Design review of a minibinder against a Rathayibacter MmcQ/YjbR family protein

The target, an MmcQ/YjbR family DNA-binding protein from Rathayibacter, or possibly one domain of it: MDSDELARVLGEFPGAEAEFPFGPQTRVWKVGSRIFALEMERHGRPVVSVKALPENVVHLVAGVAGIEPGYHLNKRHWVTVDTGGLVEDGLVVELVTESHAIVVAKLPRRLRLALDGTSNGSFNDERGSGGVAG

The starting minibinder, 88 residues long: GLNMTAKEFIEKLRKVEEKHPELFKEYRKVLRAVKKAEDSPEGDEIRLKNMALIIQVQDVAGAENPELAGASWDDLQKAMDEILEEEQ

The two are predicted to dock like this:
């Protein structure tokens, strides 16, 4: 997948912001101060690290060439995905989309509402909220 | 953004550390190494290699105190740098 195209896809997610906190070779994408994607190079190849549900991490790493456990990340929750052609573009897009959704779901309610508008009006009942900070 | 003073933030973060001493022991080691490396690429590499730990500290702080849930990595590092300086 072309690196400029991937950056465009990542930048179009609600609330997505890019930073280079580890120098120019590693682009970090955040939503609500939480990382949902990291673009970097491994062994001369472009990769993106993303969050995934733990059971999906197991299936992806075992079943997809070009997907490995998260590099320098919690390997139960993260995968590192080749973007240089080993992994189909449609799967790369699906994985970055899922990562953004996972991270957004764990944001404080005020930040989630700012991204989604007011579609979860029933969540305004503070007495019923038992959300886990992410 | 956090609607609290730097002193209030540090006080709340010390209480999180009291509940998670082993995690913060490792975090302090990373931050000392980053500080020694200053504006060099070595400091960037140290943080990259320790991303899982840094994310865990962020997650734990927000879980222990919801007022800290909006704290970025930089917010936490700045507060910890002040704590480390006060202890010297």
């Amino acid at each position: 997948m072309d690196s400029d195209e991937l950056a465009r896809v990542l930048g179009e997610f609600p609330g997505a912001e890019a930073e280079f906190p580890f120098g120019p070779q590693t682009r970090v994408w955040k939503v609500g101060s939480r990382i949902f994607a990291l673009e970097m190079e491994r062994h001369g190849r472009p990769v993106v690290s993303v969050k995934a549900l733990p059971e999906n991490v197991v299936h992806l790493v075992a079943g997809v060439a070009g997907i490995e456990p998260g590099y320098h990340l919690n390997k139960r929750h993260w995968v590192t995905v080749d973007t240089g052609g080993l992994v189909e573009d449609g799967l790369v897009v699906e994985l970055v989309t899922e990562s953004h959704a996972i991270v957004v779901a764990k944001l404080p309610r005020r930040l989630r509402l700012a991204l989604d508008g007011t579609s979860n009006g029933s969540f305004n009942d503070e007495r019923g909220s038992g959300g886990v900070a992410g | 953004g956090l609607n609290m003073t730097a002193k209030e933030f540090i006080e709340k973060l010390r209480k999180v550390e009291e509940k998670h001493p082993e995690l913060f022991k490792e975090y302090r080691k990373v931050l000392r190494a980053v500080k020694k490396a200053e504006d060099s690429p070595e400091g960037d590499e140290i943080r990259l290699k320790n991303m899982a730990l840094i994310i865990q500290v962020q997650d734990v702080a927000g879980a222990e105190n919801p007022e800290l849930a909006g704290a970025s990595w930089d917010d936490l590092q700045k507060a910890m740098d002040e704590i480390l300086e006060e202890e010297q």

The site on the target mixes strands and loops. The strands supply nonpolar I35, L38, M40 and W78 alongside charged E19, K30 and R34. The loops supply P21, F22, T26, S33, P108 and the stretch from Y71 to N74. All structures and outcomes here are computational: each verdict comes from a predicted interface, not a measurement.

Each step mutates the working design, the best binder so far, and is compared with it. At first this is the starting sequence, which cannot be placed reliably on the target.

The first step tests L48F for its effect on predicted binding, and the call is favorable. The binder now has a defined pose, with F48 on its helix 3 lying against target F22, M40, Y71 and H72. A phenyl ring probably fills this largely aromatic patch more fully than leucine can. L48F is carried forward.

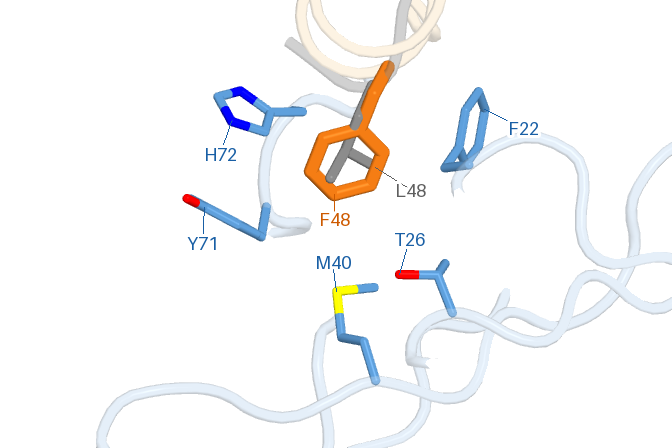
Binder mutation L48F beside target F22, T26, M40, Y71 and H72, with the old side chain gray, the new one orange and target residues blue. Here and below, any dashes link polar atoms that lie close in one sampled model; only those that persist from model to model count as bonds in the text.

P66E leaves the modelled binder about as sticky toward the target as before. The proline, in a binder loop, has no consistent partner, and the glutamate only grazes target P108. Neither seems close enough to contribute much, and the working design keeps P66.

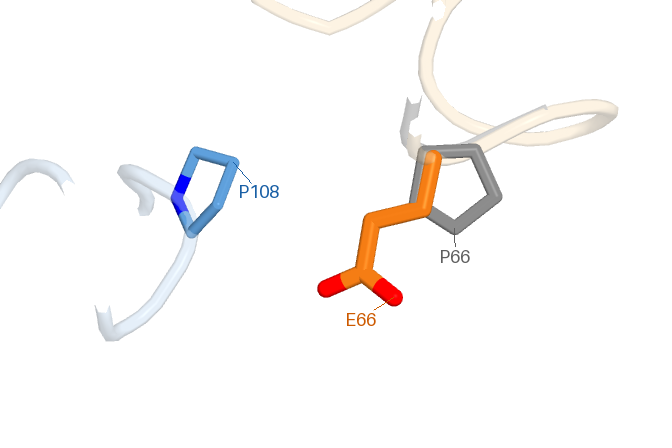
P66E near target P108, with the old binder laid onto the new pose.

In terms of predicted binding, I55Q makes the binder far inferior to the working design. I55, on helix 3, only brushes target L73 and W78, yet with glutamine there the complex loses its reliable pose. The likely cost is placing a polar amide in nonpolar surroundings. I55 stays.

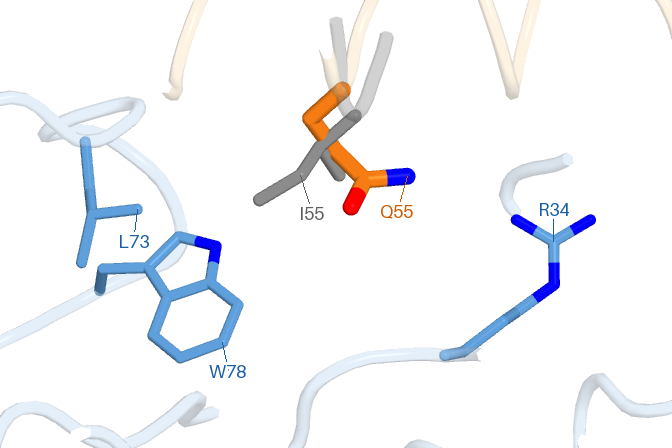
I55Q with target R34, L73 and W78.

With Q56E in place, the binder is expected to hold the target more tightly. Neither glutamine nor glutamate at this helix 3 position makes a lasting contact with the target, so the contacts do not explain the gain. Q56E joins the working design.

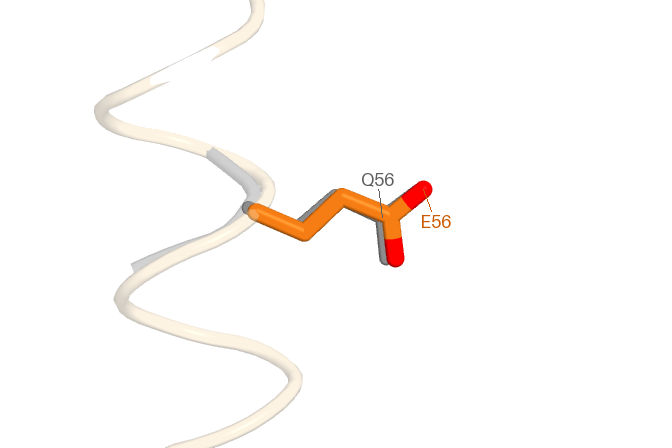
Q56E, with no target residue close enough to be drawn.

For D59Y, the computed call on binding is strongly unfavorable. D59, on helix 3, forms a salt bridge with target R34, whereas the tyrosine variant cannot be placed with confidence. A bulky neutral ring presumably makes a poor substitute for a carboxylate facing arginine. D59 is retained.

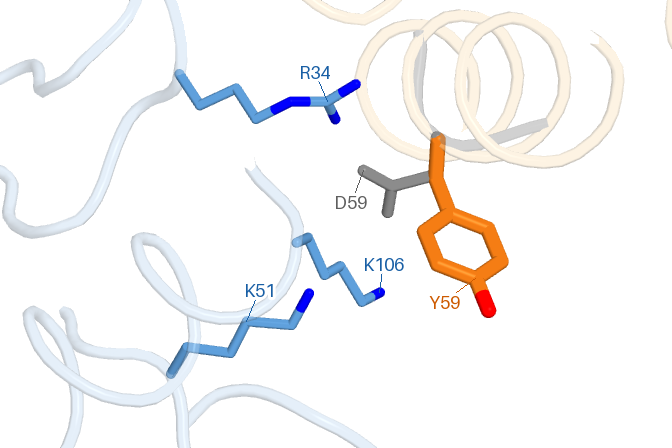
D59Y laid onto the earlier design's pose, with target R34, K51 and K106.

G62S renders the binder less sticky in the prediction. The glycine, on helix 3, makes only slight contact with target R34, and serine adds a hydrogen bond to it. That bond may not repay the cost of stripping water from both groups, though the contacts alone do not account for the loss. Serine is set aside.

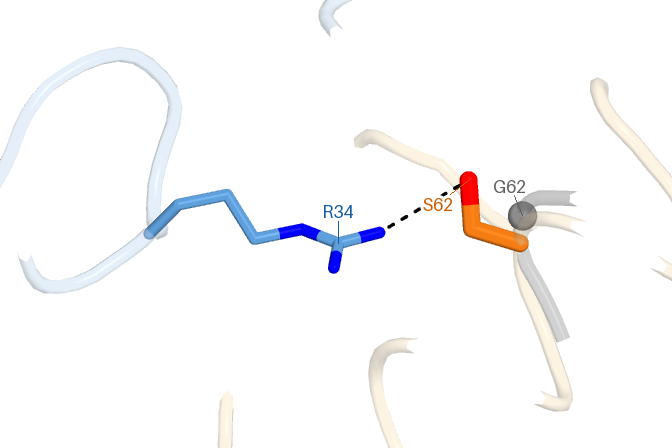
G62S beside target R34.

W73Y is predicted to make the binder much inferior to the working design. On helix 4, tryptophan rests against target F22 and I35, while tyrosine meets target P21 instead. Binder D44 and I55 gain contacts with target G23 and I35 respectively, but these apparently do not compensate. Tyrosine is not kept.

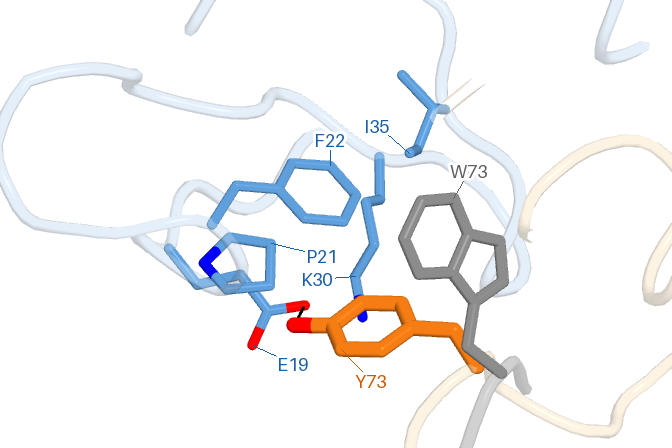
W73Y among target E19, P21, F22, K30 and I35.

With W73V at the same position, the modelled binder grips the target more tightly. Valine also trades target F22 and I35 for P21, and here the pose shifts. Binder I54 and I55 reach target F22 and binder D44 reaches target G23, while binder F48 loses target F22 and binder M51 loses target H72. Since tyrosine also meets P21, that contact cannot explain the gain. The smaller side chain may instead let helix 3 settle differently. W73V is carried forward.

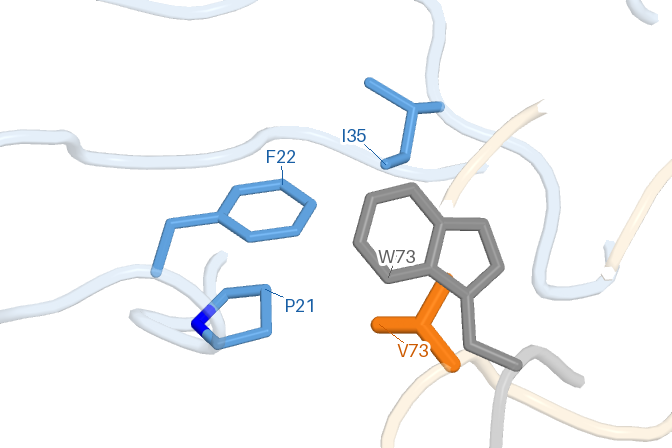
W73V with target P21, F22 and I35.

G62A is evaluated next, and the call on predicted binding is neutral. Alanine skims target R34 just as glycine does, suggesting room for a methyl group but little for it to do. The working design is unchanged.

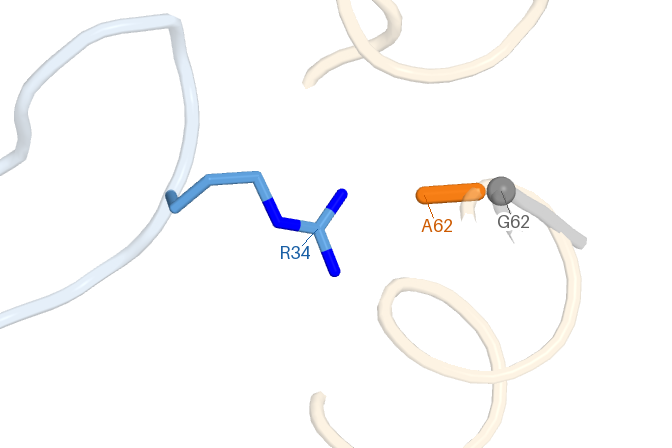
G62A beside target R34.

A52K makes the computed binder far less sticky. A52, on helix 3, lies against target L73 and shares a backbone-to-backbone hydrogen bond with target H72. With lysine, no dependable pose emerges. Backbones this close probably leave too little room for a long, charged side chain. A52 stays.

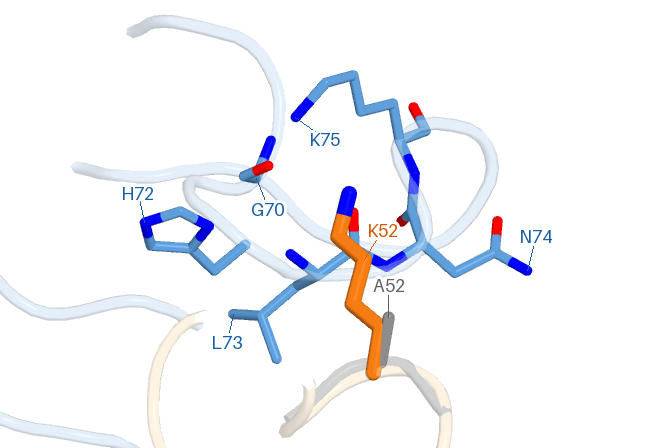
A52K laid onto the earlier design's pose, with target G70, H72, L73, N74 and K75.

Together, I54L and G62A make the binder superior to the working design in predicted binding. On helix 3, L54 touches target F22 more lightly than isoleucine does, and position 62 still only skims target R34. Binder D44 and F48 now press on target F22, and binder M51 recovers target H72, while binder I55 leaves target F22 and binder V73 leaves target P21. G62A alone is neutral, which points to I54L or to the combination, perhaps through repacking around F22. Both mutations are carried forward.

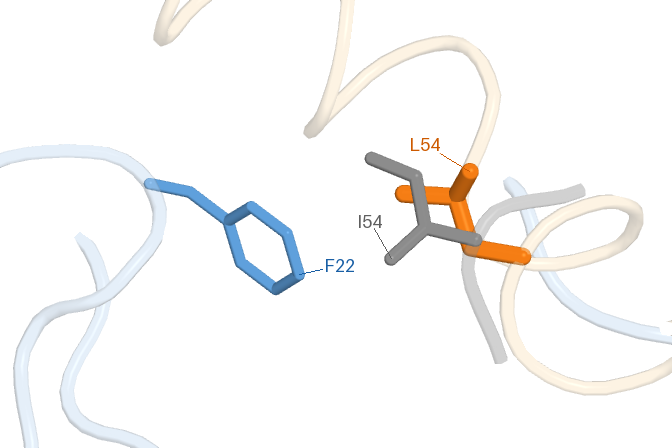
I54L beside target F22.

With L31F and F48L, the binder is expected to hold the target more loosely. Position 31, on helix 2, has no regular target contact in either form. Leucine at 48 keeps target F22, M40, Y71 and H72 but misses T26. The binder moves, and its E45 gains hydrogen bonds to target Y71 and H72. Meanwhile binder R47 loses its hydrogen bond to the target P21 backbone, and binder D44 and M51 lose target F22 and L38 respectively. Losing the ring at 48 is a plausible cause given the first step, but this pair does not isolate it. Neither mutation is kept.

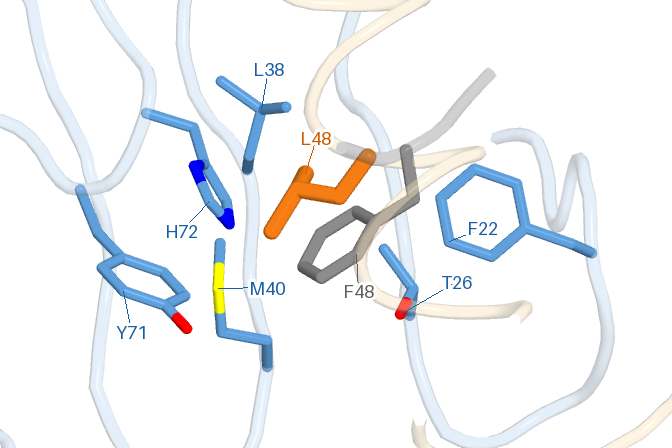
F48L among target F22, T26, L38, M40, Y71 and H72.

For E45P, the call on modelled binding is unfavorable. E45 has no stable target partner, and proline just reaches target H72. In the altered pose, binder F48 gains target L38, binder M51 exchanges target L38 for P21 and V28, and binder D44 and R47 lose their links to target F22 and P21. Proline restricts the backbone and may disturb this early part of helix 3. E45 remains.

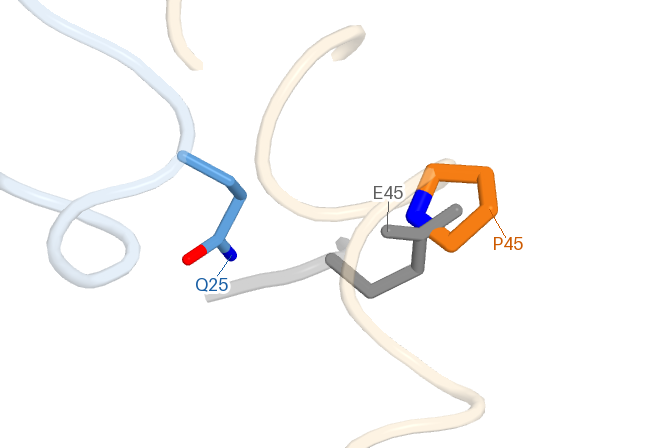
E45P near target Q25.

A52T with G70N renders the binder much less sticky in the prediction. Threonine still contacts target L73 and bonds to the target H72 backbone, but the backbone-to-backbone pairing is gone. In the binder loop, N70 loses glycine's backbone hydrogen bond to target S33 and merely grazes target P108. The pose changes: binder E45 and F48 gain contacts, while binder D44, R47 and M51 lose some. Both positions may need small residues, though their effects cannot be separated here. The pair is dropped.

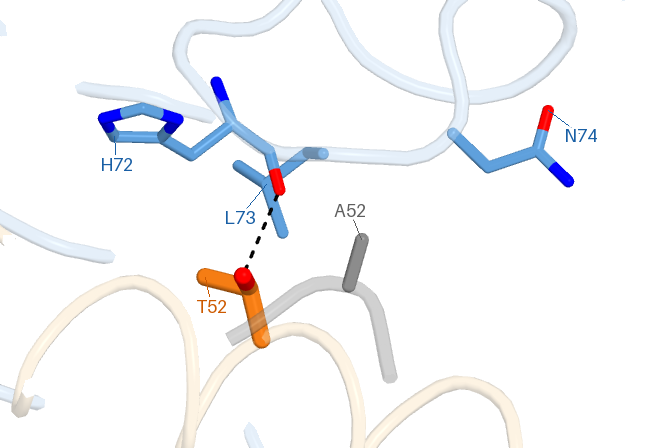
A52T with target H72, L73 and N74.

F48L with M51H leaves the binder far inferior to the working design in computed binding. F48 and M51, a turn apart on helix 3, share target F22 and H72, and M51 also covers target L38 and L73. The variant has no trustworthy pose. Shrinking one side chain and making the other more polar probably undermines the same hydrophobic core, with each mutation's share unknown. F48 and M51 stay.

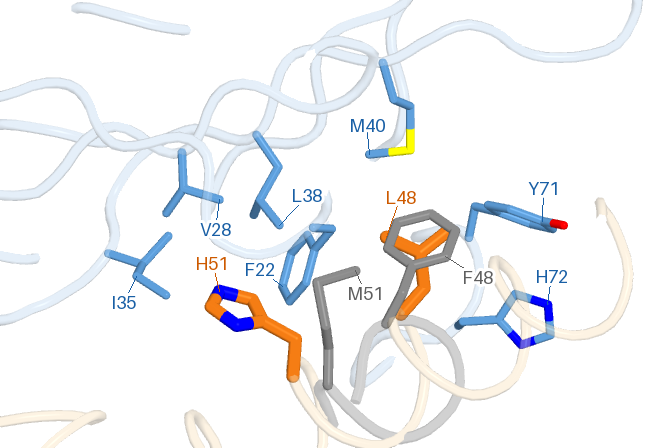
M51H and F48L among target F22, V28, I35, L38, M40, Y71 and H72.

With D44R and A62W, the binder is predicted to bind far more loosely. At one end of helix 3, arginine gives up aspartate's contact with target F22 and only brushes target Q25. At the other, tryptophan spreads over target R34, K106 and P108, where alanine hardly reaches R34. The binder shifts, gaining contacts through its E45 and F48, but its M51 loses target H72 and L73 and its R47 loses the bond to target P21. Bulk at either end may displace the middle of the helix. Neither mutation is kept.

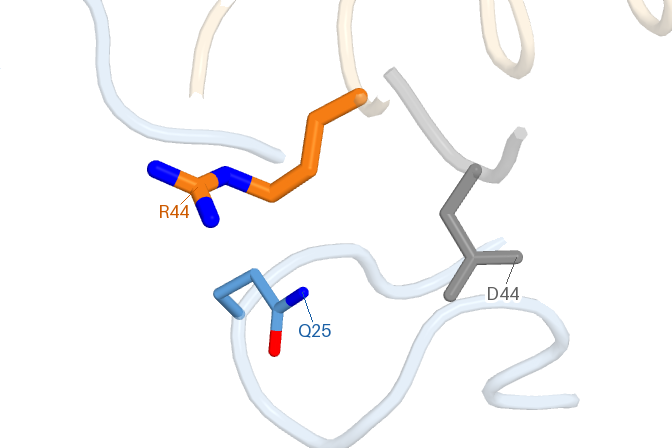
D44R near target Q25, with the old binder laid onto the new pose.

The best design overall carries L48F, I54L, Q56E, G62A and W73V. It ranks far above the start in predicted binding, and its interface is modelled with confidence.

Its sequence: GLNMTAKEFIEKLRKVEEKHPELFKEYRKVLRAVKKAEDSPEGDEIRFKNMALLIEVQDVAAAENPELAGASVDDLQKAMDEILEEEQ

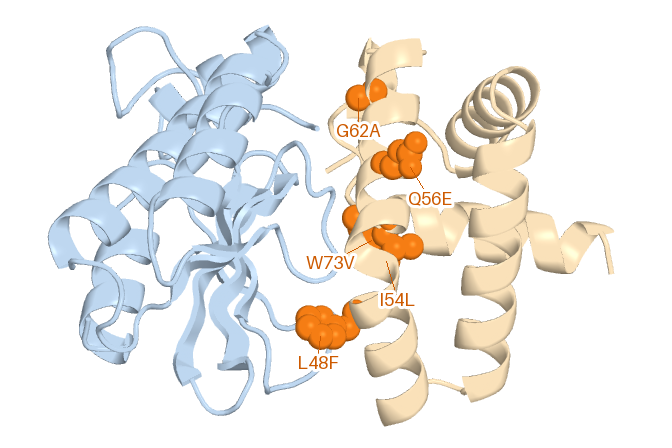
The whole final complex, with the target pale blue, the binder pale orange and side chains that differ from the start as orange spheres.

The predictions favor an interface carried by binder helix 3. Its core has an aromatic ring at 48 against target F22, T26, M40, Y71 and H72, a flexible nonpolar methionine at 51, a small alanine at 52 that lets the backbone pair with target H72, and a hydrophobic residue at 55 against target I35. An acidic side chain at 59 pairs with target R34. Around these, binder R47, Q58 and G70 make hydrogen bonds to the target loops at P21 and S33, though none is tested alone.

Outside that core, the predictions favor glutamate at binder position 56, valine over tryptophan or tyrosine at 73, and leucine at 54 together with alanine at 62. They disfavor glutamine at 55, lysine at 52, tyrosine at 59, serine at 62 and proline at 45. More tentatively, since the evidence comes from paired mutations, they also weigh against histidine at 51, replacing the glycine at 70, and bulky residues at the ends of helix 3.